Nanobody design against bacterial phosphoheptose isomerase

A loop lysine, offering both a positive tip and a long hydrocarbon stem, marks this site on bacterial phosphoheptose isomerase. All structures and outcomes here are a model's predictions, plausible but untested by experiment.

Target sequence: MTNIENLSSALAEHQNVMSKLTALLPQIAAVANEMRACLKRGGKILLMGNGGSAADSQHIAAEIVGRYKKERRGLPSIALTTDTSIITSVGNDFGFEFIFSRQVEALCTPLDLVIGLTTSGNSPNVVRAIETAKEIGATTVGMTGGTGGKLAVLCDFCLIMPSSDTPRIQEAHIFVGHSLCELLEAD

Starting nanobody: QVQLVESGGGLVQAGGSLRLSCAASGSISSSNDMGWYRQAPGKQRELVAAIFTDGNPIYADSVKGRFTISRDNAKNTVYLQMNSLKPGDTAVYYCNLNELRGWIEYEYWGQGTQVTVSS

Co-folded model of the target and the binder:
């Protein structure tokens, strides 16, 4: 298969996944409403994920704290993927499975909303963080793919991208993330 | 290379019990969970139960109170005790292991074991 044939195939798959997102729009709107309610009651939005999903977490947090398109005050959000001193110390002392849940334990309150980004729905450190958020009483949201995995069972809301291919899922995740940020600014 | 070997499936009458086990071989990190998914004909594979190395379990709503997951960390083996079985529990049950090695996620599946619940 040539390089152009490989790229054309990937582009077609991307377009197919995007077209299937139409069925998720009501759920995306519902999550945006929960995020708005969280911010209105004085809560903050916590995000985490691994690899590309760590980048997505930071990207979405930056849109909330900074802005997406509308001039407005900064809104409270934290990506738990950024403090290398916390991540390496928790990973070294307690295990990599706990790098996000330890931060949820320390920083999350019942007013908050926690978003776990994991393309499988099953990343152990994300699952642990969501469980800890649930024990605290925060609102929990999953952003996944495939079957939704463990997050589909654990989270109050789970946005399951219609693909099992990680690159395609992460492309859909950032579209959804931008969509959520746009809806947050829509008033 | 992690390999998962399942056992304990079979045919059972409604109301009966079965116990599934799955042993993991090879090198696995301490940052893992093990569990069971099931897939009925024409349906998507769904989570049944999972358990972390510290014994913390997750259950699907459809099996809470009837199924119990446990693990033996020394043997890297997970068990699913299935009580009060219903015809709707009929499916192929797959053992699953998820682990993190640093930032890289690895996922492993068994070949599946058939559970058939007759009325």
């Amino acid at each position: 298969m040539t390089n152009i044939e490989n790229l054309s195939s990937a582009l077609a798959e991307h377009q197919n996944v995007m077209s299937k997102l139409t069925a998720l729009l009501p759920q995306i709107a519902a999550v945006a409403n929960e995020m708005r309610a969280c911010l209105k009651r004085g809560g903050k939005i916590l995000l985490m994920g691994n690899g590309g999903s760590a980048a997505d977490s930071q990207h979405i947090a930056a849109e909330i704290v900074g802005r997406y398109k509308k001039e407005r005050r900064g809104l409270p959000s934290i990506a738990l993927t950024t403090d290398t001193s916390i991540i390496t110390s928790v990973g070294n002392d307690f295990g990599f499975e706990f790098i996000f849940s330890r931060q949820v334990e320390a920083l999350c309150t019942p007013l908050d909303l926690v978003i776990g980004l994991t393309t499988s729905g099953n990343s152990p450190n994300v699952v642990r963080a969501i469980e800890t958020a649930k024990e605290i009483g925060a609102t929990t949201v999953g952003m996944t793919g495939g079957t939704g995995g463990k997050l589909a069972v654990l989270c109050d809301f789970c946005l399951i991208m219609p693909s099992s291919d990680t690159p395609r899922i992460q492309e859909a995740h950032i579209f959804v993330g931008h969509s959520l940020c746009e809806l947050l600014e829509a008033d | 290379q992690v390999q998962l070997v399942e056992s304990g499936g079979g045919l059972v009458q409604a109301g009966g019990s079965l116990r599934l086990s799955c042993a993991a071989s090879g090198s696995i990190s301490s940052s893992n969970d093990m569990g069971w998914y099931r897939q009925a004909p024409g349906k998507q594979r769904e989570l049944v139960a999972a358990i972390f190395t510290d014994g913390n379990p997750i259950y699907a709503d459809s099996v809470k109170g009837r199924f119990t997951i446990s693990r033996d960390n020394a043997k890297n083996t997970v068990y699913l005790q299935m009580n009060s079985l219903k015809p709707g529990d009929t499916a192929v049950y797959y053992c699953n292991l998820n682990e993190l090695r640093g930032w890289i996620e690895y996922e492993y599946w068994g070949q599946g074991t058939q559970v058939t619940v007759s009325s």

Numbering is sequential along each chain, not by an antibody scheme. The lysine is target K150, initially flanked by binder D33, L47, A50 and I58.

The first step swaps I to R at position 58 in CDR2 and L to P at position 100 in CDR3. I58 rests against target E131, K150 and L154, and L100 against target F96, P124 and N125. The variant ranks worse, so the starting design stays the current lead. The model cannot place it reliably; arginine may fit poorly near the lysine, or proline may distort the loop.

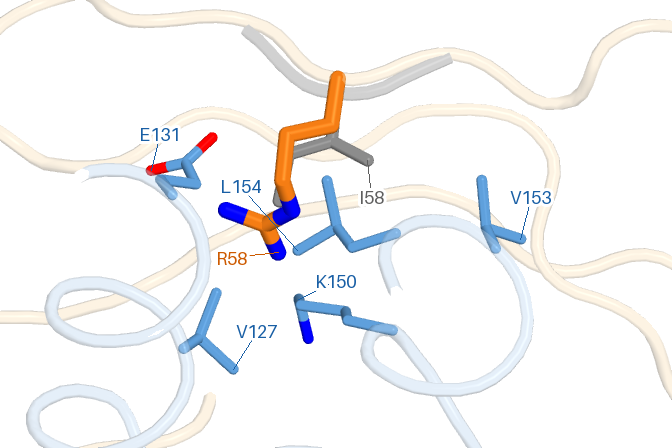
I to R at position 58, overlaid on the earlier pose near target E131, K150 and L154, with the old side chain gray, the new orange and target residues blue. Each close-up shows one of several predicted models, with close polar atoms joined by dashes; the discussion ignores those that don't recur across predictions.

Next come S to N at position 30 and D to Q at position 33, in CDR1. S30 grazes target E97, while D33 forms a salt bridge with target K150. Predicted affinity is essentially unchanged, and neither swap is kept. Q33 meets target P124, V127 and K150 and hydrogen-bonds to the P124 backbone, perhaps offsetting the lost bridge.

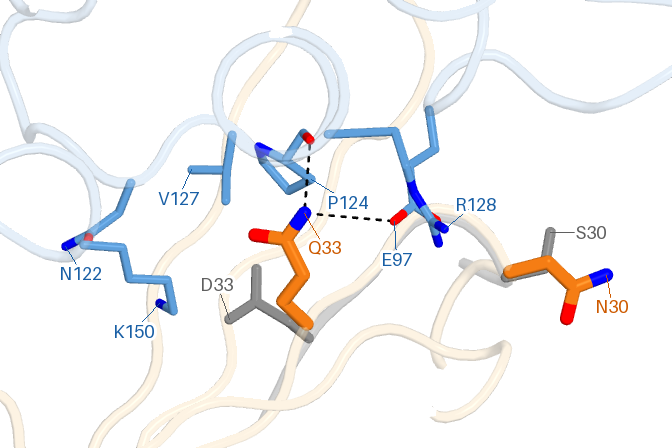
The swaps at positions 30 and 33, with target E97, P124, V127 and K150.

In CDR3, E to F at position 99 accompanies G to R at position 102. The old residues only brush target P124 and F96, respectively. Predicted affinity rises, making this the current lead. The new side chains remain peripheral, but binder S31 gains a hydrogen bond to target E97, and binder D33 replaces D54 in pairing with target R128. The benefit may be indirect.

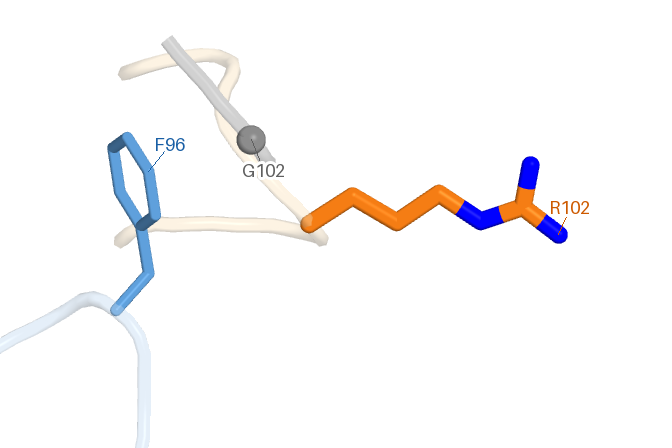
G to R at position 102, beside target F96.

The following step tries Y to K at position 59 in CDR2 and R to G at position 102, residues that skim target V153 and F96, respectively. This design is less likely to bind, by the model, and is dropped. Both positions stay marginal, while binder N98 loses its hydrogen bond to the target N122 backbone. The swapped residues' own contacts offer no explanation.

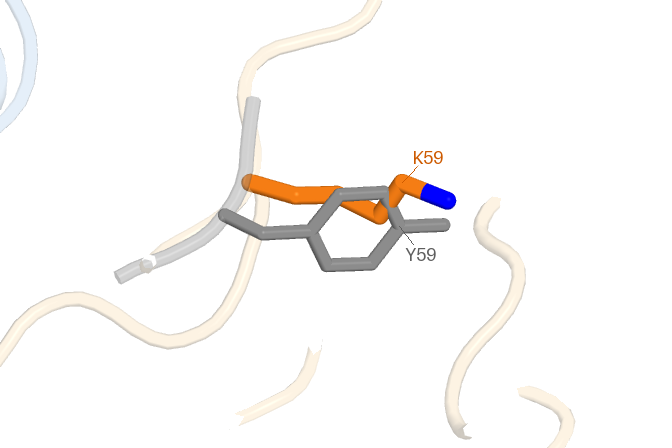
Y to K at position 59, with no target residue near enough to draw.

Another step combines D to A at position 33 with CDR3 swaps N to S at position 98, E to D at position 105 and E to R at position 107. D33 pairs with target R128 and K150; the others share hydrogen bonds to target S120, N122, S123 and K150. Predicted affinity falls sharply, and the current lead stands. No dependable pose emerges, possibly because shorter side chains and a reversed charge dismantle the polar network.

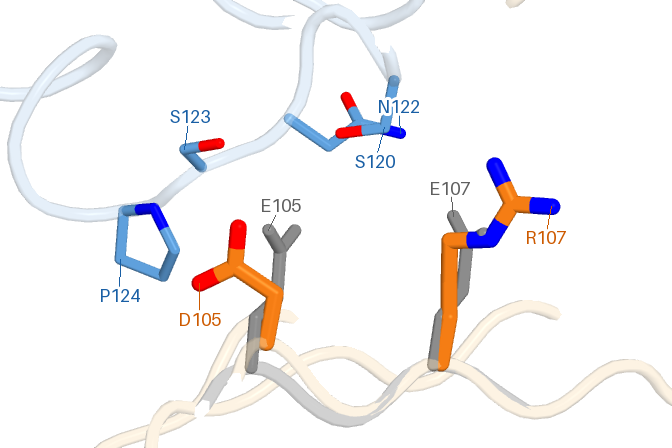
The swaps at positions 105 and 107, overlaid on the earlier pose near target S120, N122 and S123.

I to T at position 58 is then paired with E to G at position 107. I58 lies against target K150 and L154, and E107 hydrogen-bonds to target N122. The pair ranks far worse and is discarded. Its placement is uncertain, but lost nonpolar surface, the missing hydrogen bond or both could be responsible.

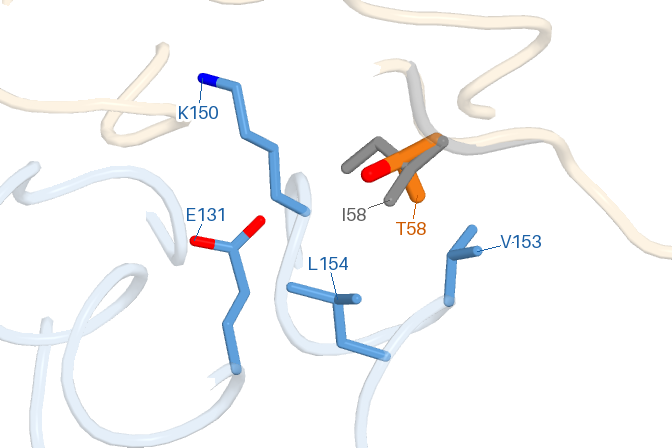
I to T at position 58, overlaid on the earlier pose near target K150, V153 and L154.

The next swaps are S to A at position 31 in CDR1 and W to F at position 103 in CDR3. S31 hydrogen-bonds to target E97, and W103 leans on target F96. By the model, binding becomes much less likely, so neither is adopted. With no trustworthy pose, the missing hydroxyl and the smaller ring are both suspects.

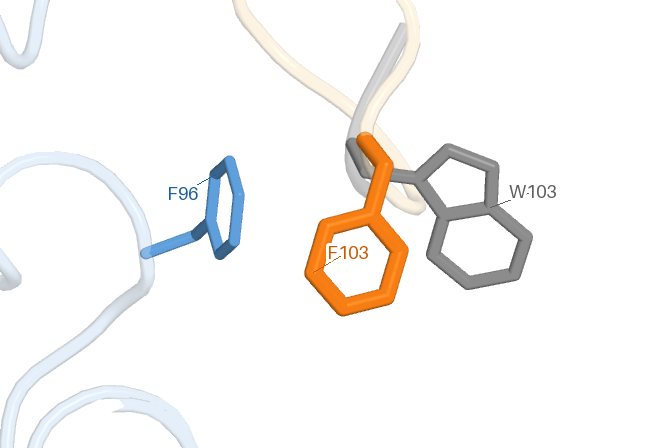
W to F at position 103, beside target F96.

S to Y at position 31 follows, with Y to V at position 59. S31 has its bond to target E97, while Y59 scarcely reaches target V153. The result ranks far worse and is set aside. The model finds no convincing arrangement; tyrosine may be too bulky at position 31.

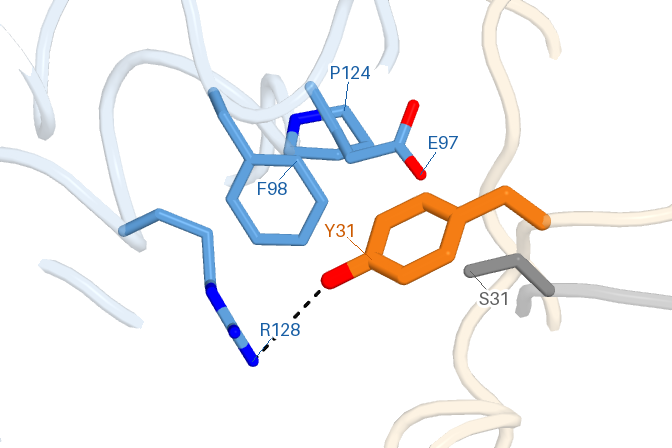
S to Y at position 31, among target E97, F98, P124 and R128.

Back in CDR3, F to L at position 99 joins L to D at position 100. F99 grazes target P124, and L100 sits against target F96, E97 and P124. A steep fall in predicted affinity leaves the current lead in place. The pose is unresolved, though aspartate would plausibly be unwelcome beside nonpolar rings and an acid.

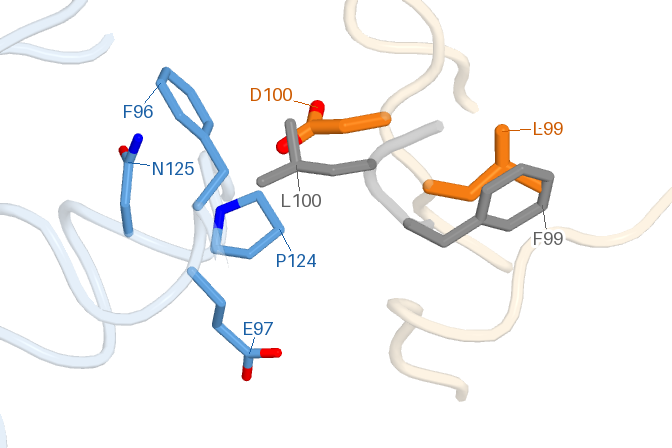
The swaps at positions 99 and 100, with target F96, E97, P124 and N125.

One step spans all three loops: S to G at position 31, D to N at position 33, N to D at position 56 and R to G at position 102. S31 bonds to target E97, and D33 bridges target R128 and K150 while lying near E97's like charge. N56 and R102 brush target E131 and F96, respectively. The combination ranks better and becomes the current lead.

Neutral N33 hydrogen-bonds to target K150, and binder D54 and D56 both pair with target R128, although D56 approaches the acidic target E131. Moving negative charge from CDR1 to CDR2 may suit the arginine while easing repulsion from E97, but no swap is isolated.

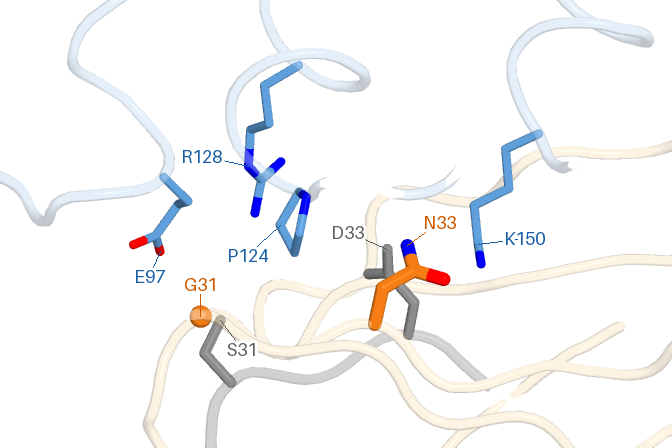
The swaps at positions 31 and 33, with target E97, P124, R128 and K150.

Within CDR2, F to Q at position 52 comes with Y to D at position 59. F52 covers target P124, V127 and R128; Y59 skims target V153. Predicted affinity falls a long way, and both swaps are dropped. Q52 retains target V127 and hydrogen-bonds to target E131, but the salt bridges to R128 vanish. The ring may both cover nonpolar surface and position the neighbouring aspartates.

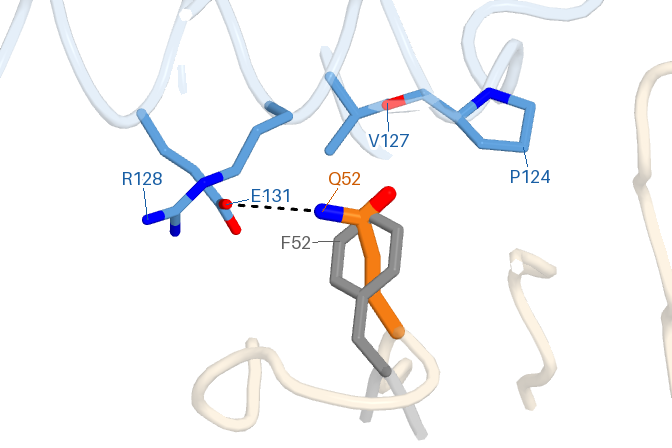
F to Q at position 52, with target P124, V127, R128 and E131.

Then come D to E at position 54 and G to A at position 102. D54 pairs with target R128, and G102 lightly touches target F96. The variant is far less likely to bind, by the model, and is not kept. E54 makes only a backbone hydrogen bond with R128, and binder D56 loses its bridge too. Side-chain length may matter here, although A102 could also constrain CDR3.

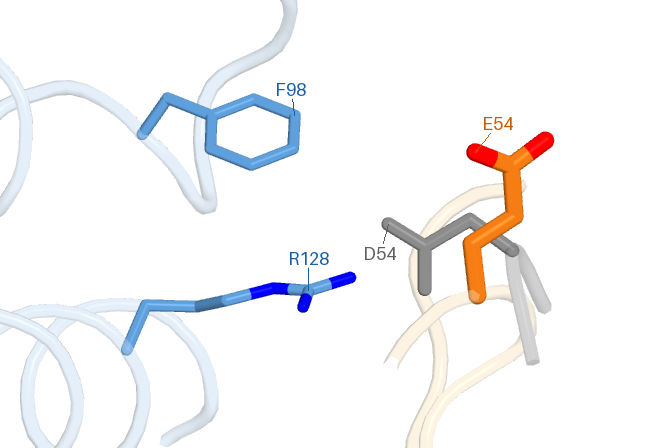
D to E at position 54, near target F98 and R128.

The next step makes L to M at position 100 and W to L at position 103. L100 contacts target F96, P124 and N125, while W103 now reaches target N50, I87, F96 and F100. Predicted affinity rises, and both swaps enter the current lead. M100 adds target E97, L103 keeps only target F96, and binder E105 gains a hydrogen bond to target N50, though binder D56 loses its bridge. Flexible methionine may fit better, or smaller leucine may make room for E105.

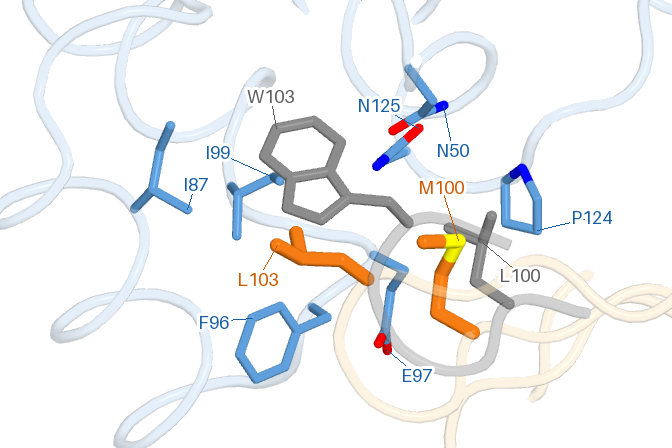
The swaps at positions 100 and 103, with target N50, F96, E97, P124 and N125.

In CDR2, A to S at position 50 is tried with Y to K at position 59. A50 sits against target K150, and Y59 grazes target V153. The model rates this design more likely to bind, and it takes over as the current lead. Both new residues hardly touch the target, but binder D56 regains its bridge to target R128, suggesting an indirect adjustment of the loop.

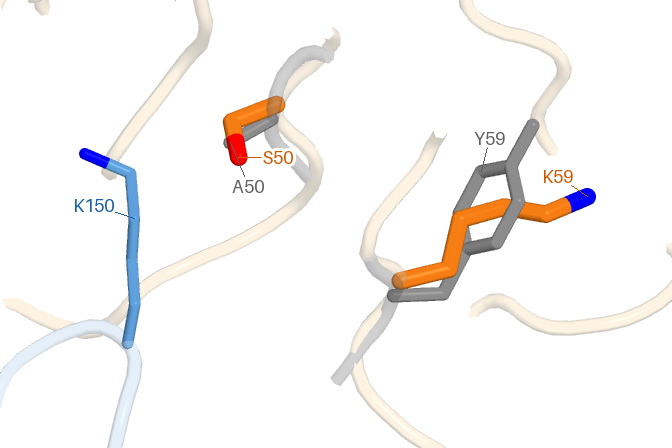
The swaps at positions 50 and 59, with target K150.

G to I at position 31 is then combined with D to E at position 56. G31 brushes target E97, and D56 pairs with target R128 near target E131. This ranks far worse, so the current lead holds. No reliable pose is found; bulk at position 31 or an overlong acid at 56 could be the cause.

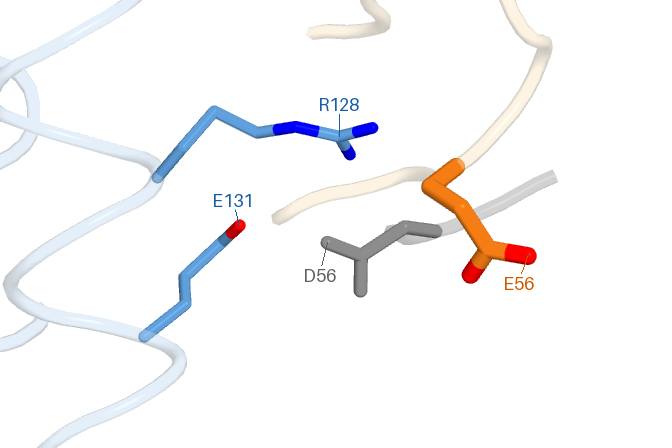
D to E at position 56, near target R128 and E131.

The best design overall ranks far better than the start and has a confidently predicted interface. Its changed residues are G31, N33, S50, D56, K59, F99, M100 and L103.

Final nanobody: QVQLVESGGGLVQAGGSLRLSCAASGSISSGNNMGWYRQAPGKQRELVASIFTDGDPIKADSVKGRFTISRDNAKNTVYLQMNSLKPGDTAVYYCNLNFMRGLIEYEYWGQGTQVTVSS

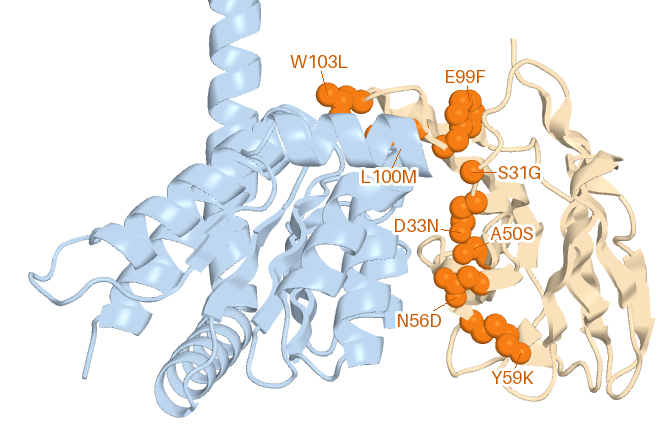
The final complex, with the target pale blue, the binder pale orange and side chains that differ from the start as orange spheres.

The predictions favor a binder that surrounds target K150 with neutral hydrogen-bonding partners, N33, N96 and N98, and nonpolar side chains, L47 and I58. At target R128 they favor an aromatic ring at binder position 52, which also covers target V127, and short acids at 54 and 56. Target F96 suits flexible nonpolar residues such as binder M100 and L103, with M100 extending over target P124. Binder Y37, E105 and E107 complete the interface through hydrogen bonds around target N50, N122 and S123.

Because swaps always come in groups, the cautions are inferences. The predictions favor avoiding bulk at binder position 31, polar replacements at 52 or 58, longer acids at 54 or 56, proline or aspartate at 100, and shortening or reversing the charge of the hydrogen-bonding residues in CDR3.